Target, the divalent cation tolerance protein CutA from Actinospica: MDDCVMIIAGFPSEDDAHSAVHAAVADEAAARARLLGKRLTTWRGPDGRTTEEFEWTAAFETVILKRADVAGLIRRFHGNADTAACASVRNGESDYQTWVHSATGT

Starting design, an 87-residue minibinder: SKSLEELKEIVREILPGATEEQLEFAREVSNALYELTKAGPRKVIIFEMPITEETRKVADPIYDALKKSENNNLLIKAFLEVLKELQ

A model of the two together, with the target as the first chain:
């Protein structure tokens, strides 16, 4: 039996997140998927100005074998025409420090 | 809307009696959510973390709290602060 994983991703709209959640379960890529809510994201746009936007978070429960299928659905429904590189962070032996070092390149 | 201190009390209600495995999962989720607040809208960022029957029990109330919040930013901060207190 494959180990279970939780996958968390953000979406630029509620409709995109909802579509990804629905498709993940309908395609049997995830056993359960949930729309969690929205967060305010503050970032410096390409013009140098501070920008604020809401993003919607979804969580997906699946098996390691299906994680690429879930990632593919997330990319498909993200709604951003310029899809940026996907970063995956795994905490295998539950080592929080290893995850932080991966995210910070240390 | 709720203050940071009120949200921290909600978080403390979620976590009492949590095992060390459950607390580590809560830290992983909270850090993932925090990292998402710093990413721009042009990035597809995916966080993966192992889940077990035991850690799922703490995942559900965390996600219910996030779903009920109008804006998750302060709630994420509350999680990070309470989890730091519990180290």
């Amino acid at each position: 039996m494959d180990d279970c994983v939780m996958i968390i991703a953000g979406f630029p709209s509620e409709d995109d997140a909802h579509s990804a959640v629905h498709a993940a379960v309908a395609d049997e890529a995830a056993a359960r998927a949930r729309l969690l809510g929205k967060r305010l994201t503050t970032w410096r746009g390409p013009d140098g100005r501070t920008t604020e936007e809401f993003e919607w978070t979804a969580a997906f429960e699946t098996v390691i074998l299906k994680r690429a299928d879930v990632a593919g659905l997330i990319r498909r429904f993200h709604g951003n025409a310029d899809t940026a590189a996907c970063a995956s962070v795994r905490n295998g032996e539950s080592d929080y420090q290893t995850w932080v070092h991966s995210a910070t390149g240390t | 809307s709720k203050s940071l201190e009120e949200l921290k009390e909600i978080v403390r209600e979620i976590l009492p009696g949590a095992t060390e495995e459950q607390l580590e999962f809560a830290r992983e989720v909270s850090n993932a959510l925090y990292e998402l607040t710093k990413a721009g809208p042009r990035k597809v960022i995916i966080f993966e973390m192992p889940i077990t029957e035991e850690t799922r029990k703490v995942a559900d109330p965390i996600y219910d709290a996030l779903k009920k919040s109008e804006n998750n930013n302060l709630l994420i901060k509350a999680f990070l602060e309470v989890l730091k207190e519990l180290q």

The site centres on the target's strand from C4 to I8, which pairs backbone to backbone with the binder's only strand. The binder's strand also reaches target R67, A71, I74 and H78 in the adjoining helical surface. Binder helices 2, 3 and 4 cover a sheet surface on which the target mixes hydrophobic M6, I8 and L36 with basic R32, R34, K38 and R39. All structures and binding outcomes here are computed, and none has been measured.

Substitutions are always in the binder. Each variant is built on, and compared with, the best design so far, called the reference.

E28Q+M49I changes helix 2 and the strand. E28 has no stable partner, while M49 pairs with the backbone of target M6 and rests against target I8. The variant is predicted to bind more tightly than the starting design and becomes the reference. Q28 hydrogen-bonds to target N91, and I49 keeps the backbone pairing without the I8 contact. Binder L36 and E48 lose their packing on target R39 and I7, respectively. The new hydrogen bond may help, as may isoleucine's preference for strands, but their effects cannot be separated.

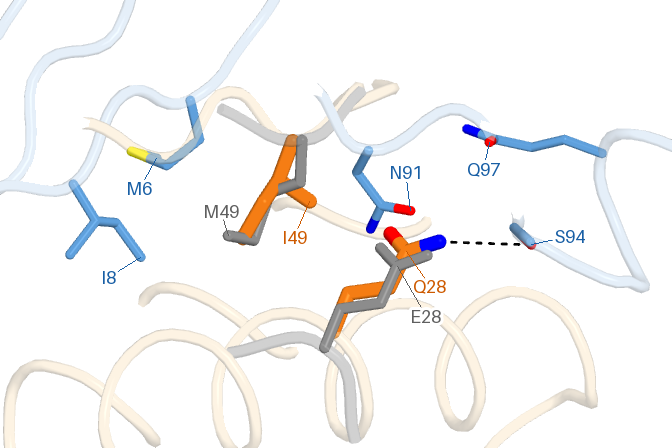
E28Q+M49I near target M6, I8 and N91, with old side chains gray, new ones orange and target residues blue. Throughout, dashed lines are the polar contacts of just the one model drawn; some don't hold up in repeat predictions, and the text doesn't count them.

V44L lengthens a strand residue that lies against target H78, A81 and C86 and pairs with the backbone of target A85 and A87. Predicted affinity is essentially unchanged, and the reference stays. L44 meets target I74, R75, H78 and T83, but its backbone pairing goes, as does the salt bridge from binder E48 to target R90. The new packing may simply offset these losses.

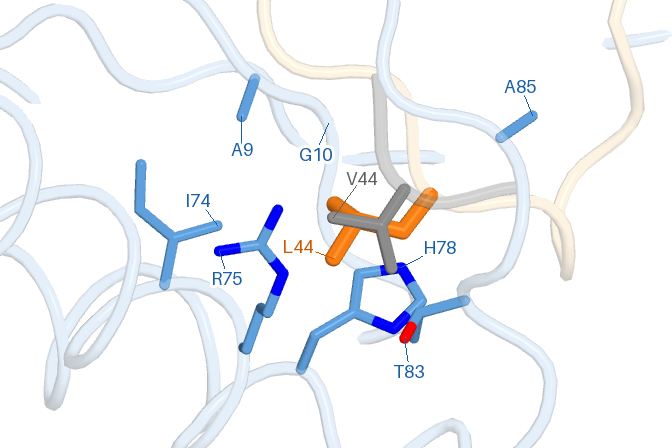
V44L with target I74, R75, H78 and T83.

P50G+I51T alters the end of the strand and the following loop. P50 grazes target C4, V5 and N91, while I51 bonds to the backbone of target C4 and nestles against C4, V5 and M6. The pair appears strongly detrimental to predicted binding and is dropped. G50 and T51 make only glancing contact around target N91, and binder R56 loses its salt bridge to target E61. A looser backbone and a smaller, more polar side chain could each release this end of the strand.

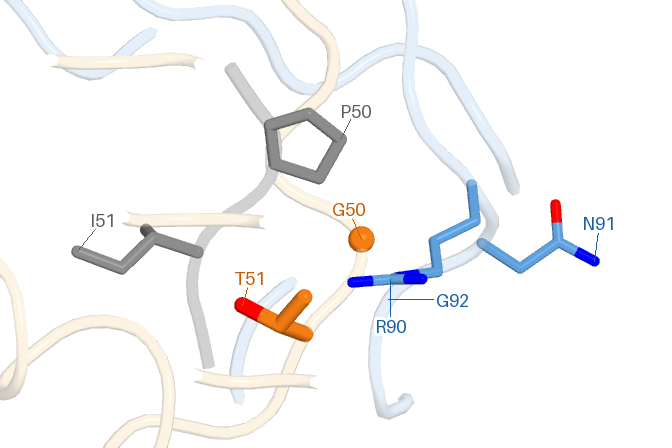
P50G+I51T beside target R90, N91 and G92, with the old binder overlaid on the new pose.

L36F+D60S replaces a helix 2 leucine that touches target A9 and a helix 3 aspartate that forms salt bridges with target R32 and R34. The variant is predicted to bind far less tightly than the reference. It cannot be placed reliably on the target, so its contacts are unknown. Crowding by the ring and loss of the negative charge are both plausible causes.

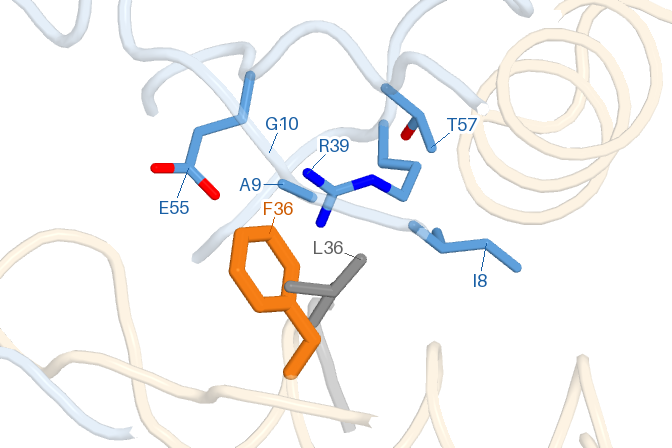
L36F overlaid on the reference pose, among target I8, A9, G10 and R39.

E21W+D60L puts hydrophobic side chains in place of E21 in helix 2, which has no lasting target contact, and D60, the partner of target R32 and R34. Computed affinity is sharply reduced, and no dependable binding mode emerges. Leucine cannot balance the arginines' charge, which makes D60L the likelier cause, although the tryptophan may contribute.

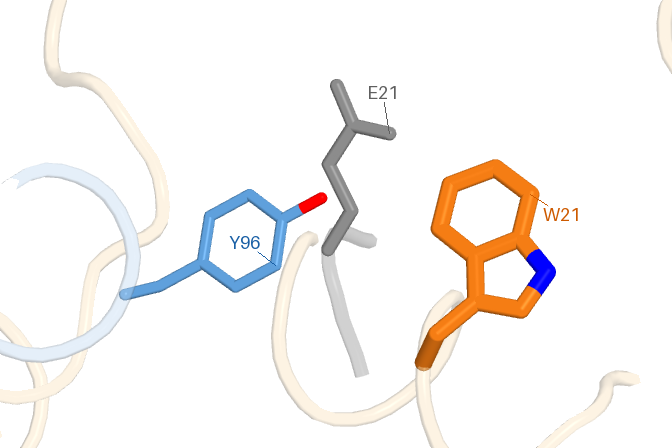
E21W overlaid on the reference pose, with target Y96.

I49K places a charge in the strand, where I49 pairs with the backbone of target M6. It appears highly detrimental to modelled binding, leaving the binder's position uncertain. Methionine and isoleucine both support the pairing, so lysine probably fails through its side chain, which would bring a charge close to the target's hydrophobic M6 and I8.

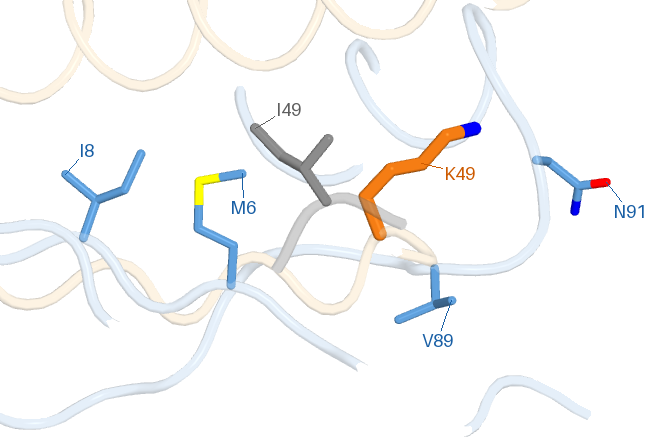
I49K with target M6, I8, V89 and N91.

E70R+N73R changes a loop residue that brushes target K38 and a helix 4 asparagine that sits against target L40 and bonds to its backbone. The variant is expected to bind less tightly than the reference. R70 finds no steady partner, and R73 only skims target T42. Binder F25 gains contact with target M6, but binder P41, I46 and F47 each give up an interaction. Losing the L40 bond may matter, as may adding positive charge near target K38 and R39.

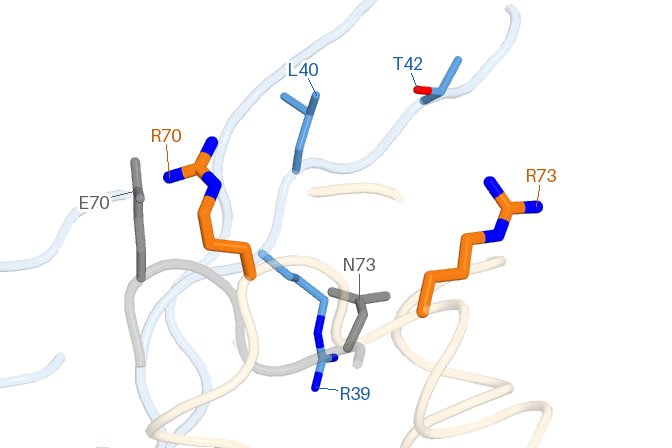
E70R+N73R with target R39, L40 and T42.

D60S+I76Y removes the carboxylate facing target R32 and R34 and enlarges a helix 4 residue that leans on target R39. Predicted affinity falls steeply, with no trustworthy complex to inspect. The recurrence of D60S casts suspicion on the lost salt bridges, though the tyrosine could also fit poorly.

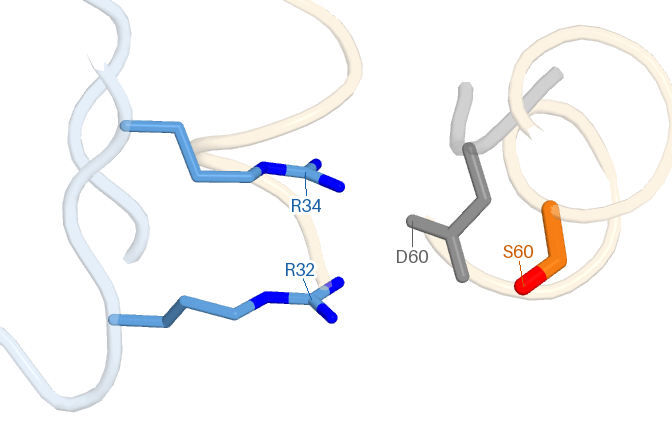
D60S overlaid on the reference pose, with target R32 and R34.

G40R+I76E replaces a loop glycine lightly touching target T41 and E55, along with the isoleucine against target R39. The combination appears detrimental to predicted binding. E76 does form a salt bridge with R39, while binder R40 merely grazes target W43. However, binder L36 leaves target A9, and binder P41 loses its contacts with target E55 and N80. Replacing the flexible glycine may disturb the loop by more than the new charge pair repays.

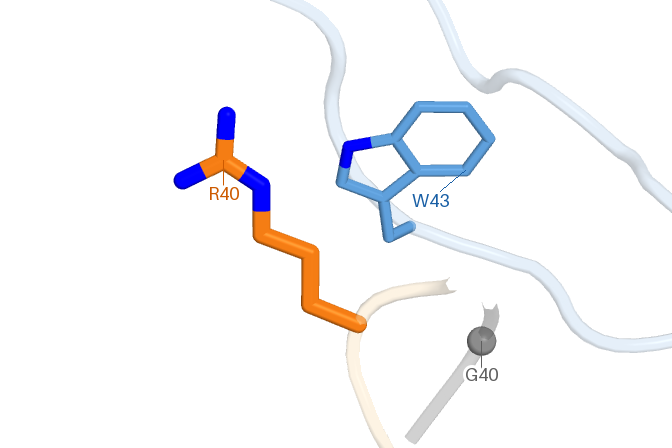
G40R beside target W43, with the old binder overlaid on the new pose.

I51R changes only the loop isoleucine that lies on target C4, V5 and M6 and bonds to the C4 backbone. The modelled complex is much weaker than that of the reference, and its arrangement is unresolved. A long, charged side chain probably suits this nonpolar patch badly. The earlier variant containing I51T is also consistent with a need for hydrophobic bulk here.

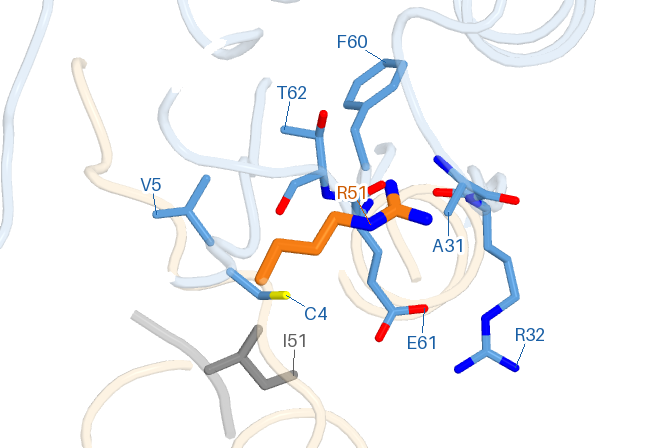
I51R overlaid on the reference pose, near target C4, V5, R32 and E61.

E24Y+E48Y replaces two glutamates. E24 in helix 2 has no regular partner, whereas E48 in the strand forms salt bridges with target R67 and R90 and backbone bonds with target V89 and N91. Expected affinity is about the same, so neither substitution is kept. Y24 scarcely reaches target D95, Y48 lies across target V5, I7, R67 and V89, and neighbouring contacts rearrange. Aromatic packing may make up for the lost charge pairing.

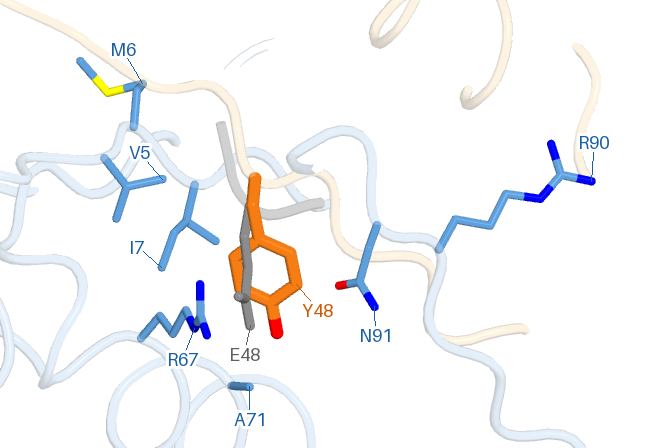
E48Y with target V5, I7, R67 and R90.

I46M+D60E alters a strand residue that contacts target A71 and I74 and the backbone of target A87 and V89, and lengthens the acid facing target R32 and R34. The pair appears very detrimental to computed binding and yields no credible docked structure. Keeping the charge at 60 is therefore not enough in this combination. The salt bridges may need aspartate's shorter reach, or the strand may need a branched residue at 46.

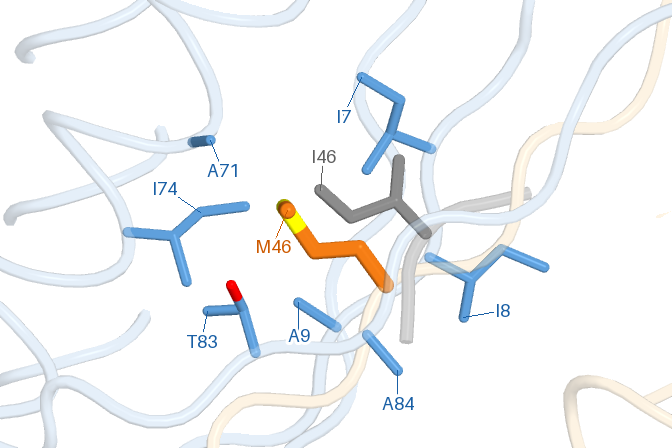
I46M with target I7, A71 and I74.

E48Y+D60A removes the acids that pair with target R67 and R90 and with target R32 and R34, respectively. The variant is predicted to bind far less tightly than the reference and has no well-defined placement. Because E48Y is tolerated alongside E24Y, the loss most likely comes from D60A, whose methyl group offers the arginines no partner.

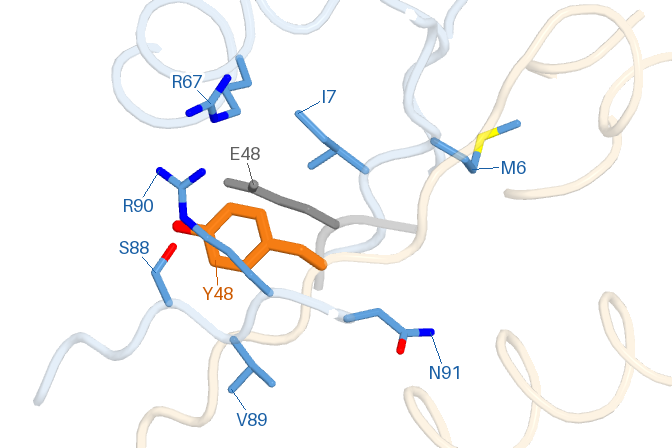
E48Y overlaid on the reference pose, with target I7, R67, V89 and R90.

V44L+I45L changes adjacent strand residues. V44 contacts target H78, A81 and C86, while I45 sits loosely near target I8, A9, G10, A87 and V89. Computed affinity hardly moves, and the reference stands. L44 rests on target R75 and H78, L45 remains a marginal contact, and binder P41 loses its bond to target N80. Both positions seem to accept a similar aliphatic side chain.

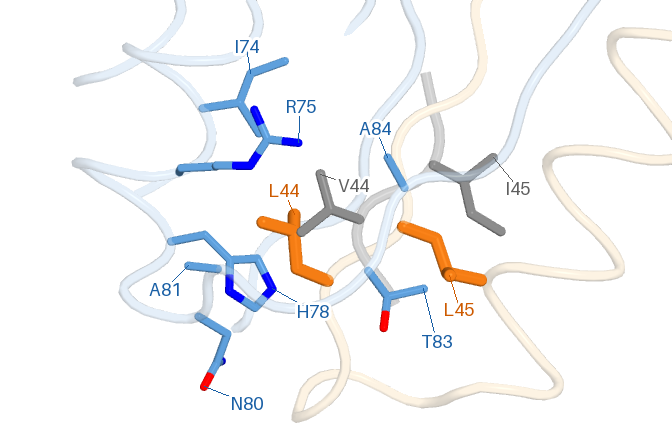
V44L+I45L with target I74, R75, H78 and N80.

N72Q adds a methylene to a helix 4 residue that pairs with the backbone of target K38 and lies against K38 and R39. It appears beneficial to predicted binding and is carried into the reference. Q72 hydrogen-bonds to the backbone of target L36 and stays on target R39. Binder L33 gains a backbone bond to target R39 and binder T37 meets target T41, while binder L66 and N73 lose their packing on target L36 and L40. The longer amide probably reaches a new partner and lets the helices settle differently.

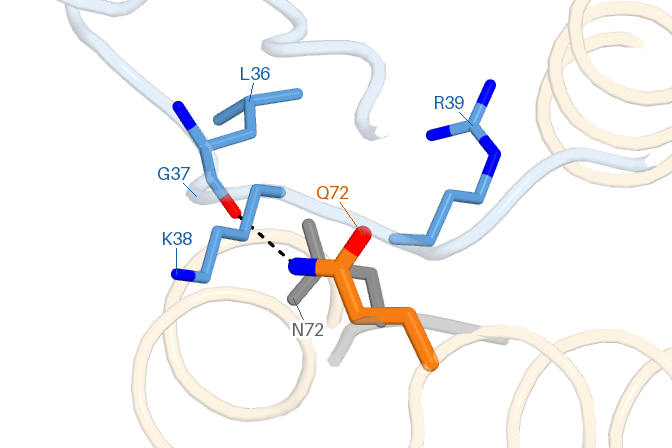
N72Q with target L36, G37, K38 and R39.

T37S removes a methyl group in helix 2, where T37 now hydrogen-bonds to target R39 and touches target T41. The variant is predicted to bind about as tightly as the reference and is not adopted. S37 has only faint contact with target R39, T41, T42 and E55, which suggests that the threonine's interactions add little.

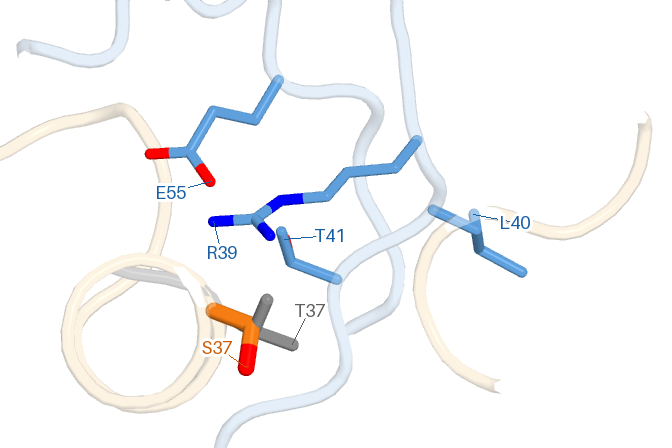
T37S with target R39, T41 and E55.

L33Y+L36N replaces two helix 2 leucines. L33 bonds through its backbone to target R39, and binder L36 rests on target A9. Modelled affinity is greatly reduced, and the binder has no reliable orientation. A bulky ring and a polar amide might disrupt either the hydrophobic face toward the target or the binder's own packing, and neither can be singled out.

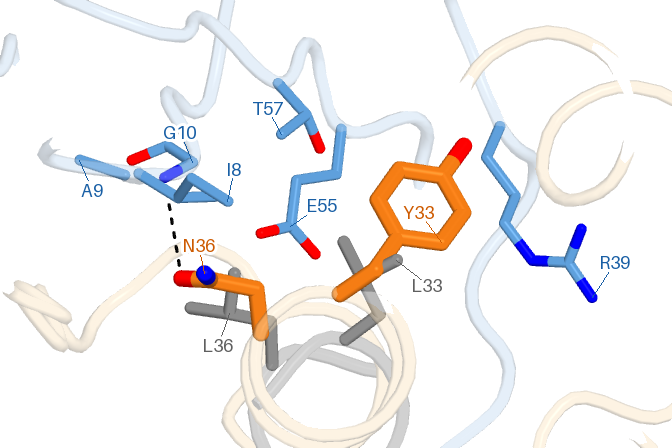
L33Y+L36N with target I8, A9 and R39.

L33E+P50K introduces charges at L33, whose backbone engages target R39, and at the strand's P50, which sits against target N91. The pair appears severely detrimental to predicted binding, and the complex is too uncertain for contacts to explain why. Losing a hydrophobic helix residue or proline's rigidity could be responsible.

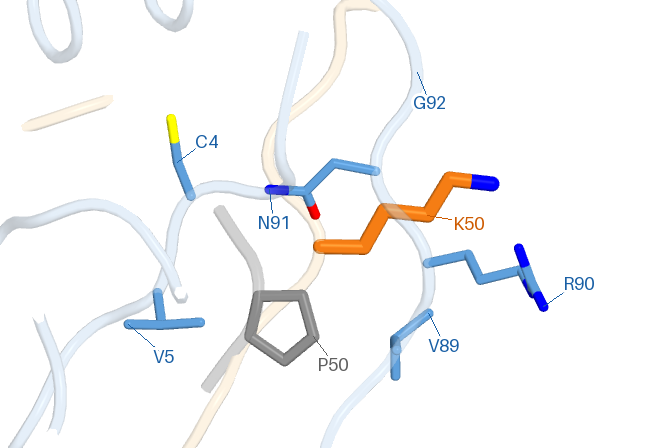
P50K with target C4, V5 and N91.

T37S+Y63V trims the threonine that contacts target R39 and T41, together with a helix 3 tyrosine spread over target M6, R34, L36 and A59. The variant is predicted to bind more tightly than the reference, and both substitutions are kept. S37 again makes only light contact, and V63 retains target R34 and L36. Binder F25 now reaches target M6, and binder L36 reaches target I8. Backbone pairing also shifts, as binder V44 gains target S88 and binder I46 loses target A87. Since T37S alone is neutral, Y63V probably drives the gain, perhaps because a smaller side chain lets helix 2 approach the sheet.

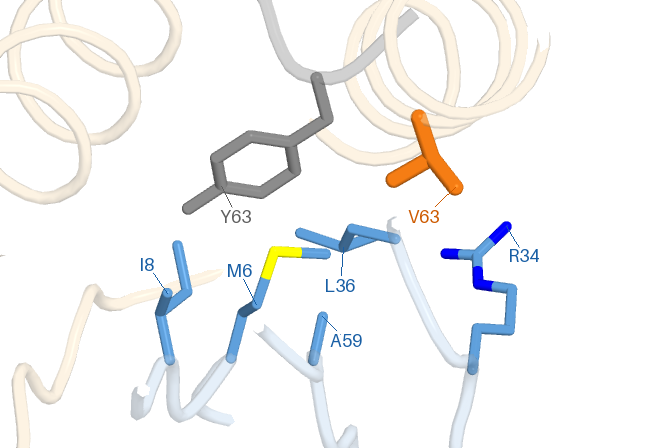
Y63V with target M6, I8, R34, L36 and A59.

The best design overall is E28Q+T37S+M49I+Y63V+N72Q, which has a confidently modelled interface and is predicted to bind far better than the start: SKSLEELKEIVREILPGATEEQLEFARQVSNALYELSKAGPRKVIIFEIPITEETRKVADPIVDALKKSENQNLLIKAFLEVLKELQ

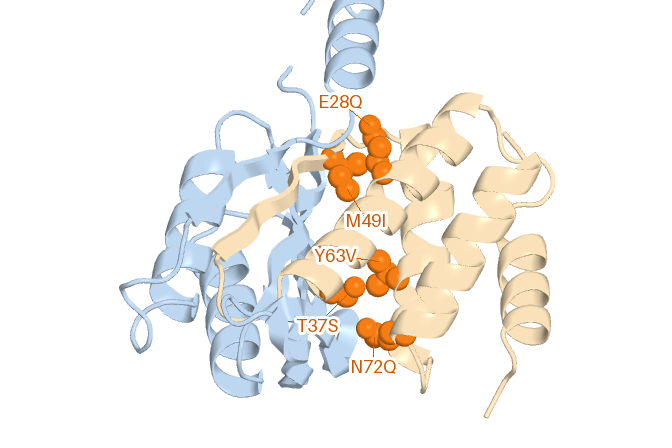
The whole final complex, with the target pale blue, the binder pale orange and side chains that differ from the start as orange spheres.

The predictions favor a binder whose strand and following loop, positions 44 to 51, pair with the target's backbone at C4, M6 and I8 on one side and from C86 to G92 on the other. Isoleucine suits binder positions 49 and 51, where a positive charge is strongly disfavored. I46 and P50 are worth keeping, although the evidence comes only from paired substitutions. Positions 44 and 45 accept leucine, and 48 can use either glutamate or tyrosine against target R67.

On the binder's helices, the predictions favor aspartate at 60, facing target R32 and R34. Every variant that replaces it fares far worse, even with glutamate, though each carries a second substitution. They also favor hydrophobic F25, V29 and L36 over target M6, I8 and A9, leucine at 33, a compact valine at 63, and neutral amides at 72 and 73 that reach the target's backbone, with glutamine preferred at 72. Q28 accompanies a gain without being tested alone, and position 37 takes serine or threonine. Arginines at binder positions 40, 70 and 73 occur only in variants with weaker predicted binding and are best avoided.